# Mutating a minibinder against the molybdopterin synthase catalytic subunit

The target is the catalytic subunit of molybdopterin synthase from Pseudomonadota, an enzyme that helps build the molybdenum cofactor.

Target sequence: MRILTTALDPAALTAELVNDRAHSQGALVTFVGMVRDLTNNPVTAMQLEHYPGMTEKSLTAIIGRARARWPLGQVLIAHRVGMLHPGEPIVFVGVTGSHRREAFAACEFLMDYLKTEAPFWKKEFTPEGERWVEAKQSDDEAAKRWRAARQQQQ

Starting minibinder, 93 residues: SEERRLALSFLYRLAKLPAFLGGAESEFTEDGRYLIQRFRVSVDDEEEAERYGENFLELAKRRNIIVERFKVEFDEENKLMYMEAWALMPEEQ

Computed backbone of the complex, before any changes:
Amino acid sequence: MRILTTALDPAALTAELVNDRAHSQGALVTFVGMVRDLTNNPVTAMQLEHYPGMTEKSLTAIIGRARARWPLGQVLIAHRVGMLHPGEPIVFVGVTGSHRREAFAACEFLMDYLKTEAPFWKKEFTPEGERWVEAKQSDDEAAKRWRAARQQQQ
Amino acid sequence: SEERRLALSFLYRLAKLPAFLGGAESEFTEDGRYLIQRFRVSVDDEEEAERYGENFLELAKRRNIIVERFKVEFDEENKLMYMEAWALMPEEQ
């Protein structure tokens, strides 16, 4: 798990996972979240903040929960903080596993919990000013499904 | 108000941290002037606990949230930090 104050390089991070021969697996799944570059969106930049120490513990705990659910090889979360512009990578999640099903599921699980439980805050900048952005309800709903699936084992 | 909404958004995001330690407790005082938050987090030593408290106060300060009561306690036996914060809520208008 990494918190970066400098540009995130998804290609280099993917190569690290592929080149780790000690954890060679049958599948690698990656996800890259980027600053959206939408037509007519006035956002010119964003600033990401985290809770030093606490964010790292939260991400480590989220990874631990994924490993409790699926047999995984390598798990890497790298998250940028600081000033970003449209099109820049924000987050990289990489997961290896013996089979694609577990690798896809774990990658989605990690993103759903990261977006709802990891302490990150976003400030958006526009020509009109700056504002802190609130968490989305859809992210909370996505995370809840993982808890519900657990309860159906009877 | 926007100030109140942003303060709540920040503070409630922190309430999700304890999913790995059993949760945070949040409650308003009866008069609604304060949101009280209590956190429990595993830490290695008292210096780490104090650092987390300092970082919380800095994050609050950067958002103009007034914290009028604040304490951090370290339970050496269980390696736990307890943190309590009384955040003054902006008045509704």
């Amino acid at each position: 798990m990494r918190i970066l104050t400098t540009a995130l390089d998804p290609a280099a991070l993917t190569a690290e996972l592929v080149n780790d021969r000690a954890h060679s697996q049958g599948a690698l799944v990656t996800f890259v979240g980027m600053v959206r570059d939408l037509t007519n969106n006035p956002v010119t930049a964003m600033q990401l903040e985290h809770y030093p120490g606490m964010t790292e513990k939260s991400l480590t705990a989220i990874i631990g929960r994924a490993r409790a659910r699926w047999p995984l090889g390598q798990v890497l979360i790298a998250h940028r903080v600081g000033m970003l512009h449209p099109g820049e990578p924000i987050v990289f999640v990489g997961v290896t596993g013996s089979h694609r099903r577990e690798a896809f599921a774990a990658c989605e699980f990690l993103m759903d919990y990261l977006k709802t439980e990891a302490p990150f805050w976003k400030k958006e900048f526009t020509p009109e000013g700056e504002r802190w952005v609130e968490a989305k309800q859809s992210d909370d709903e996505a995370a809840k499904r993982w808890r519900a699936a657990r309860q159906q084992q009877q | 108000s926007e100030e109140r909404r942003l303060a709540l958004s920040f503070l409630y995001r922190l309430a999700k941290l304890p999913a790995f330690l059993g949760g945070a407790e949040s409650e308003f005082t009866e008069d609604g002037r304060y949101l009280i938050q209590r956190f429990r987090v595993s830490v290695d030593d008292e210096e780490e606990a104090e650092r987390y408290g300092e970082n919380f106060l800095e994050l609050a300060k950067r958002r103009n949230i007034i914290v009028e009561r604040f304490k951090v306690e370290f339970d050496e036996e269980n390696k736990l930090m307890y943190m309590e914060a009384w955040a003054l809520m902006p008045e509704e208008q």

The site combined the target's stretch from E49 to R65 with another from Y113 to W121, bordered by W132, E134 and D140. The binder met it with its first two helices and its second strand. All structures here were generated by a model, and the binding effects were predicted from them rather than measured.

Each candidate was compared with the working design, the most favored sequence up to that point. Mutated positions always belong to the binder.

## R5W

Binder R5, in the first helix, formed a salt bridge with target E134. Replacing it with tryptophan was predicted to be neutral. W5 found no lasting partner, which suggests that the bridge contributed little. The working design kept R5.

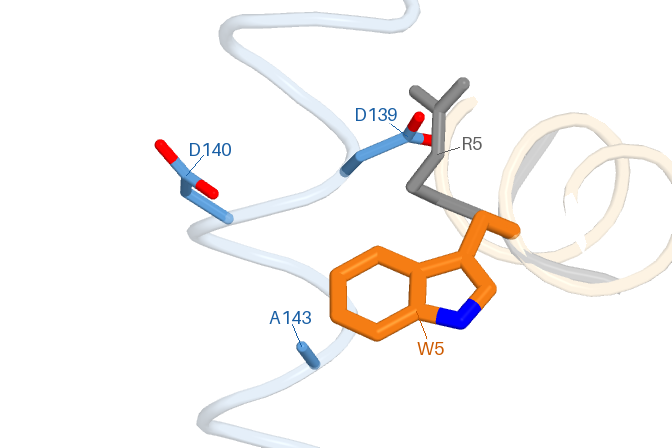
R5W near target D139, D140 and A143, with the old binder overlaid on the new pose; in close-ups, old side chains are gray, new ones orange and target residues blue. In every panel, a dashed line is a polar contact in that particular model; the text goes by what most predictions agree on, which may be fewer bonds.

## L6V and Y52W

L6, in the first helix, grazed target W132. Y52, in the second, lay against target G53, M54 and K57 and hydrogen-bonded to Y51 through the backbone. Predicted affinity was essentially unchanged by the pair, and neither was kept. V6 settled against W132, while W52 reproduced the tyrosine's contacts, so another large aromatic seemed to fit there.

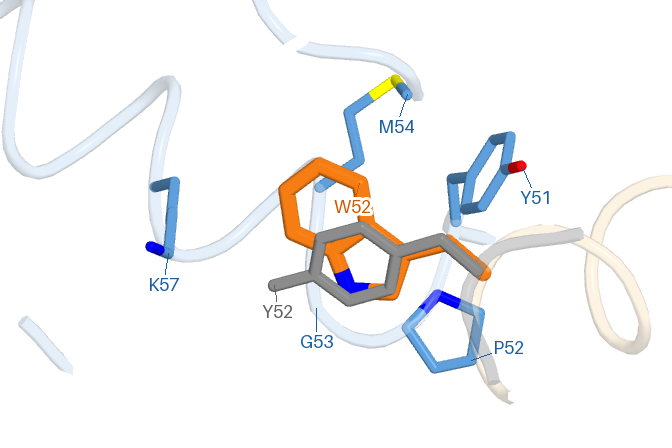
Y52W with target Y51, P52, G53, M54 and K57.

## L17K

L17, in the first helix, rested on target M54 and P119. The calculation disfavored lysine here. K17 made no stable contact, and although binder L21 reached M54, that apparently did not compensate. A charged side chain was probably a poor match for this nonpolar patch, and leucine stayed.

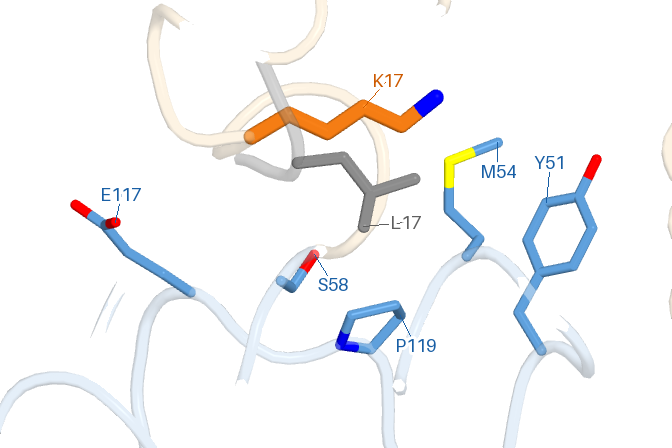
L17K with target Y51, M54, S58, E117 and P119.

## N55Y and R63Y

Both positions lay in the second helix. N55 touched target Y51 and P52 and hydrogen-bonded to the P52 backbone, while R63 paired with target E49 and leaned on W121 and W132. Predicted affinity decreased sharply, and the candidate was dropped. The tyrosines preserved the packing but lost the hydrogen bond and the salt bridge. Either loss, or both, could have been responsible.

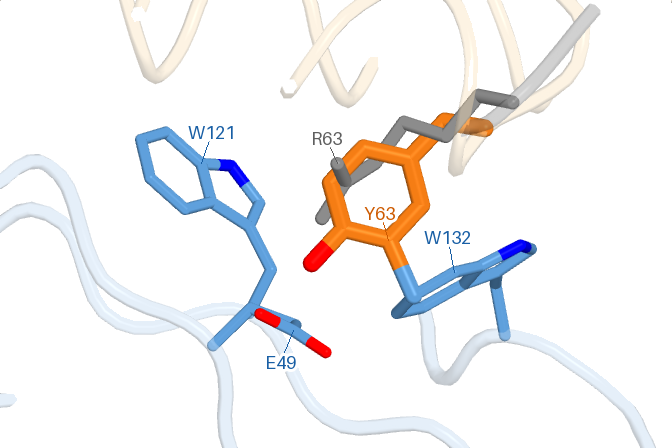
R63Y with target E49, W121 and W132.

## Y52R

Here arginine replaced the tyrosine covering target G53, M54 and K57. The mutation was computed to be unfavorable and was not retained. R52 kept the same neighbors but brought positive charge close to K57, and the salt bridge between binder E48 and K57 disappeared. Repulsion is the likely explanation.

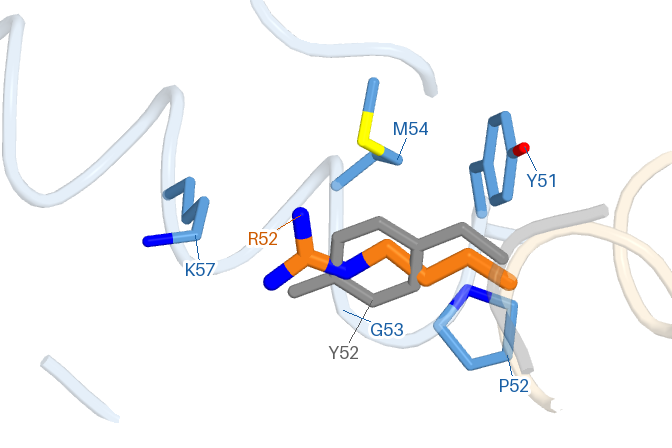
Y52R with target Y51, P52, G53, M54 and K57.

## K16G and L17K

In the first helix, K16 formed a salt bridge with target D140, next to L17 on M54 and P119. Mutating both was predicted to be strongly deleterious. The model could not place this binder reliably, so its contacts could not be read. Glycine may have compounded the cost of L17K by removing a charge and loosening the helix. Both were discarded.

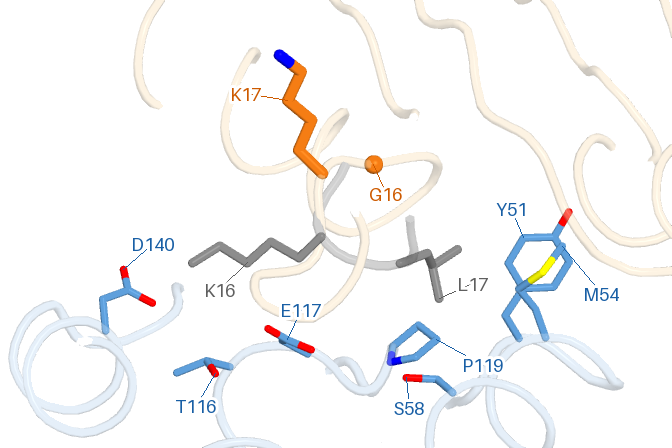
K16G and L17K overlaid on the earlier design's pose, with target Y51, M54, S58, T116, E117, P119 and D140.

## K16R and L59F

This candidate changed K16, the partner of target D140, together with L59, which touched target Y51 from the second helix. Predicted affinity decreased, leaving the working design as it was. R16 kept the bridge and added a hydrogen bond to the T116 backbone, and F59 spread across E49, Y51 and P52. However, binder N55 lost its bond to P52. The larger ring may have crowded it, though neither mutation was tested alone.

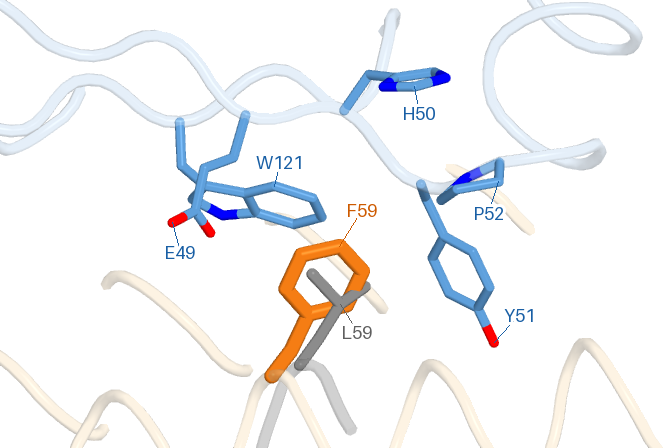
L59F with target E49, H50, Y51, P52 and W121.

## F10I and L14N

F10 and L14, a turn apart in the first helix, both pressed against target W121, and L14 also met Y51. The calculation strongly disfavored the pair, which was set aside. I10 still reached W121, but N14 only skimmed P119 and W121. Binder R13 lost its hydrogen bonds to the K115 and A118 backbone, and R5 lost its salt bridge. Thinner nonpolar packing probably unsettled the helix against the target.

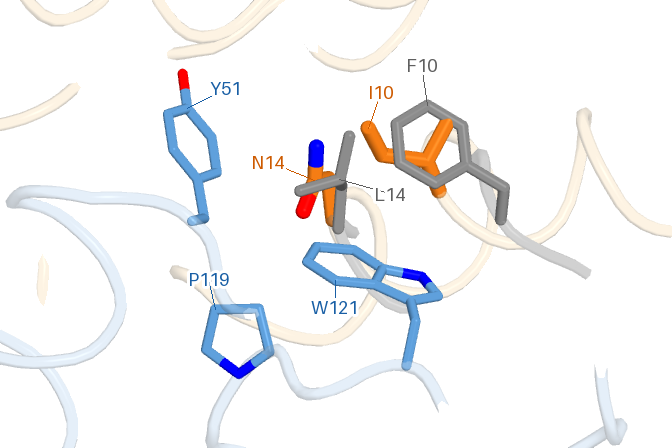
F10I and L14N with target Y51, P119 and W121.

## L14E and Y52F

L14 sat against target Y51 and W121, and Y52 against G53, M54 and K57. The combination was computed to be unfavorable and went no further. Both new residues kept those partners, but the binder shifted its pose. Placing a carboxylate against aromatic rings seems a likelier cost than removing the tyrosine hydroxyl, although this candidate could not separate the two.

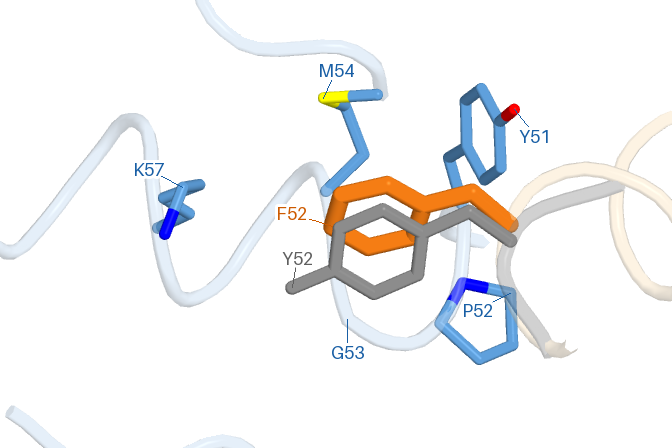
Y52F with target Y51, P52, G53, M54 and K57, the old binder overlaid on the new pose.

## R62N

R62, in the second helix, formed a salt bridge with target E49. Asparagine left predicted affinity about where it was, and arginine stayed. N62 hydrogen-bonded to E49, while binder F20 and L21 picked up contacts elsewhere. A neutral polar group appeared sufficient, perhaps because R63 still supplied a positive charge nearby.

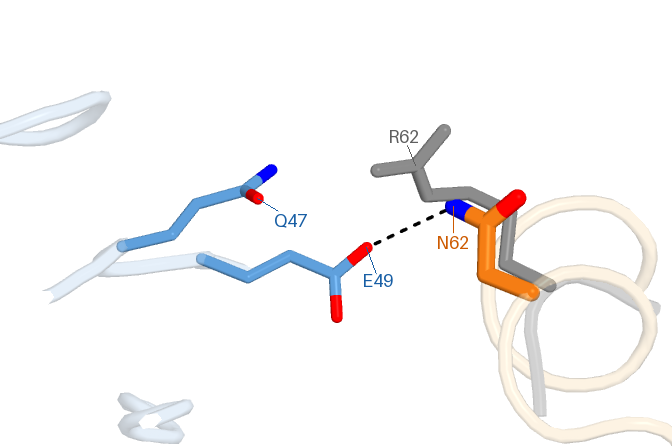
R62N with target Q47 and E49.

## L6Y

Tyrosine replaced the leucine that brushed target W132. The calculation neither favored nor disfavored it, so it was not adopted. Y6 made fuller contact with W132, as valine had, but added packing at this edge seemed to count for little.

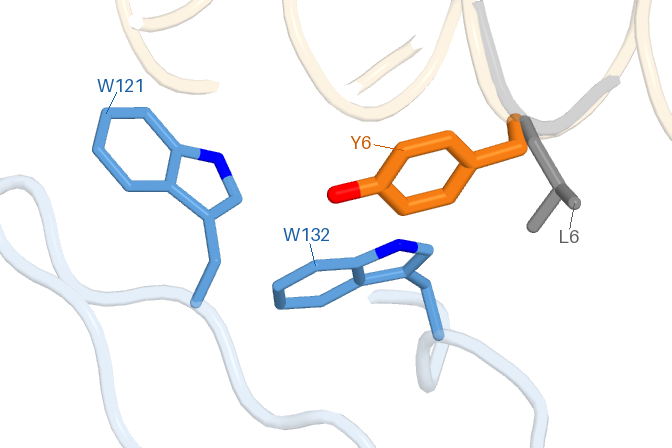
L6Y with target W121 and W132.

## F10G and R62L

F10 lay on target W121, and R62 paired with target E49. Changing both was predicted to be deleterious, and the candidate was rejected. G10 hardly reached the target, and L62 had no consistent partner. Binder R13 also lost W121 and its bond to A118, and R5 lost its bridge. Removing the ring plausibly undermined its neighbors, but leucine's inability to hydrogen-bond with E49 may have contributed.

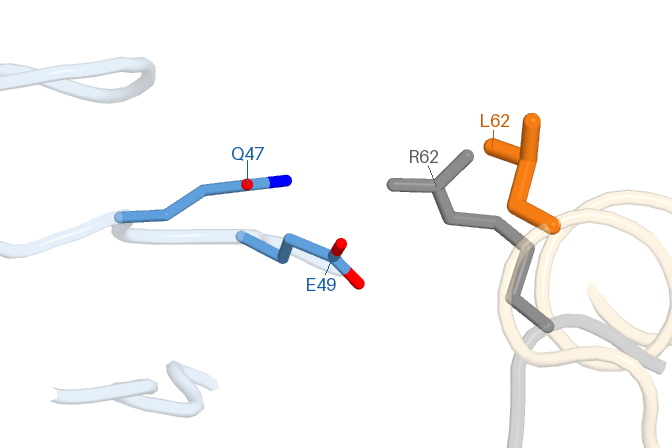
R62L with target Q47 and E49.

## L59R

L59 offered a nonpolar surface to target Y51. With arginine in its place, predicted affinity fell steeply, so leucine remained. R59 gained a salt bridge with E49 and a hydrogen bond to the H50 backbone, but it left Y51. The new polar contacts apparently could not replace that packing, and the charge may have been unwelcome so near binder R62 and R63.

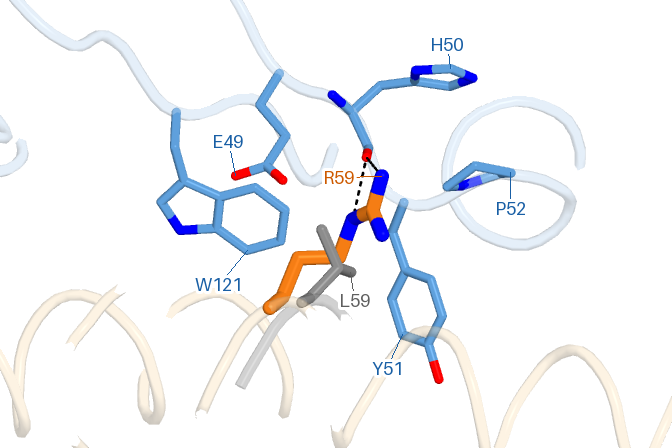
L59R with target E49, H50, Y51, P52 and W121.

## L17I and S42E

L17 touched target M54 and P119, while S42, in the second strand, made a backbone hydrogen bond to target K57. Predicted affinity increased, and this candidate became the working design. I17 kept the leucine's partners and added Y51, and E42 preserved the backbone bond. Binder F20 gained target I62 and R65, and R13 traded its bond to K115 for one to F120. Closer nonpolar packing may have helped, as might a negative charge near K57, but neither mutation can take sole credit.

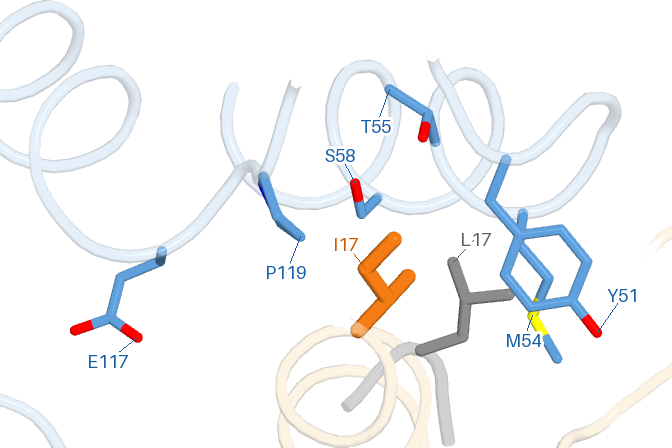
L17I with target Y51, M54, T55, S58, E117 and P119.

## N55W and R63I

N55 supplied the hydrogen bond to the target's P52 backbone, and R63 a salt bridge to E49. This pair was computed to be highly unfavorable and was not carried forward. W55 covered Y51, P52 and G53, and I63 still met W121 and W132, but both polar interactions vanished. As with the two tyrosines, nonpolar contact seemed a poor substitute for at least one of them.

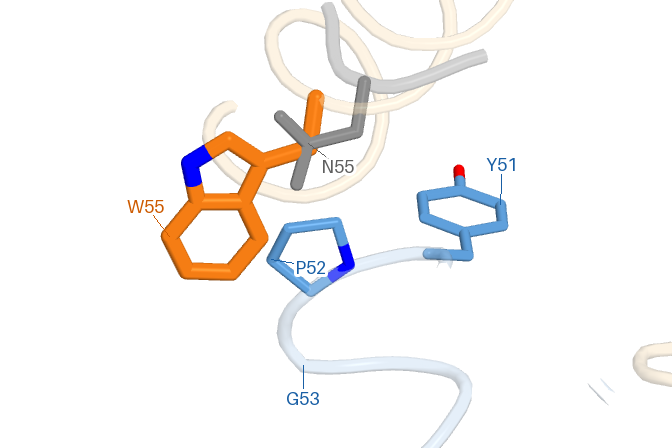
N55W with target Y51, P52 and G53.

## S9T

S9, in the first helix, made only glancing contact with target E134. Threonine was disfavored by the calculation, and serine was kept. T9 touched E134 just as lightly, so the contacts did not explain the result. Threonine's branched side chain can suit helices poorly, which is one possibility.

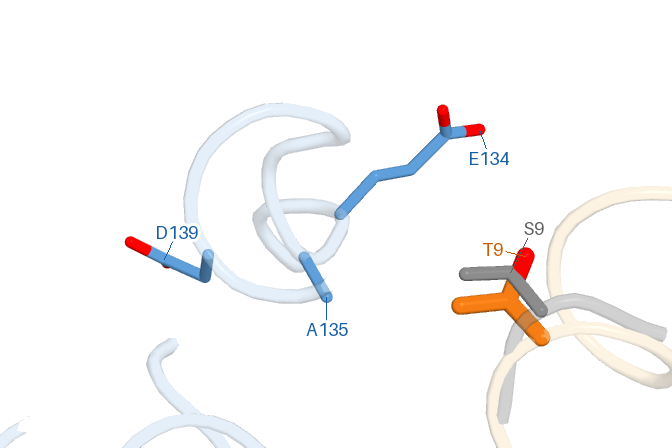
S9T with target E134, A135 and D139.

## P18F

P18, in the first helix, scarcely reached target M54. Phenylalanine was predicted to be beneficial and joined the working design. F18 lay against Y51 and M54, while binder I17 gave up those partners and gained E117 and A118. R13 bonded to K115 again instead of F120. The ring probably filled space that proline had left open, and removing proline may also have steadied the helix.

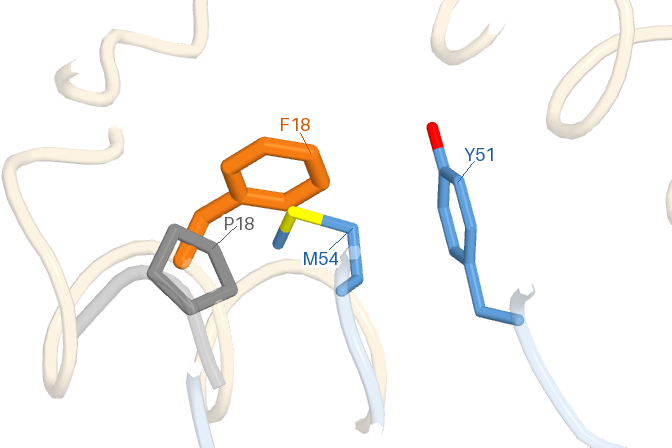
P18F with target Y51 and M54.

## F18E

Glutamate replaced the new phenylalanine on target Y51 and M54. A large decrease in predicted affinity followed, and F18 was retained. E18 still touched M54 but lost Y51. The patch seemed to want a large nonpolar group, since simply having something other than proline was not enough.

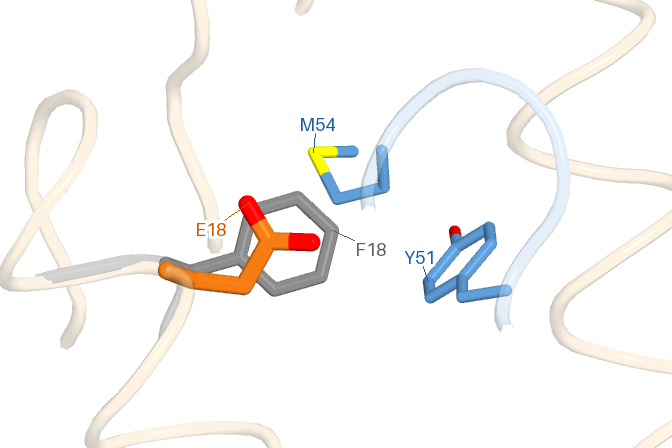
F18E with target Y51 and M54.

## The final design

The best design overall carried L17I, P18F and S42E. Its predicted affinity was far higher than that of the start, and its interface was modelled with confidence.

Final sequence: SEERRLALSFLYRLAKIFAFLGGAESEFTEDGRYLIQRFRVEVDDEEEAERYGENFLELAKRRNIIVERFKVEFDEENKLMYMEAWALMPEEQ

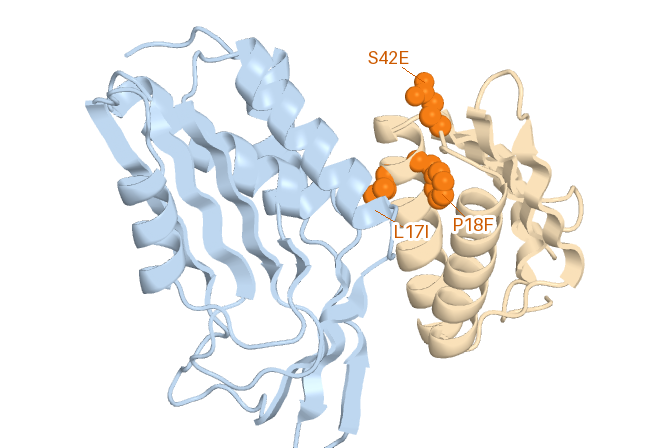
The final complex, with the target pale blue, the binder pale orange and the side chains that differ from the start as orange spheres.

## What this target wants from a binder

The predictions favored nonpolar cover for target Y51, M54, P119 and W121. That meant an aliphatic residue at binder position 17, phenylalanine at 18 and leucine at 59, with F10 and L14 supported by paired mutations. Binder F20 and L21 extended the packing along the target's helices, though neither was varied. Position 52 appeared to suit an aromatic ring.

Around this core, the favored designs kept specific polar partners: R13 for the target backbone at K115 and A118, K16 for E117 and D140, E48 for K57, N55 for the P52 backbone and R63 for E49. N55 and R63 were only changed together, so their separate importance remained unknown. Position 62 accepted asparagine, and positions 5 and 6 were tolerant.

The calculations argued against charges at binder positions 17, 18 and 59, and probably against polar residues at 14. They also disfavored positive charge beside target K57, threonine at 9, and trading the polar contacts of 55 and 63 for packing alone.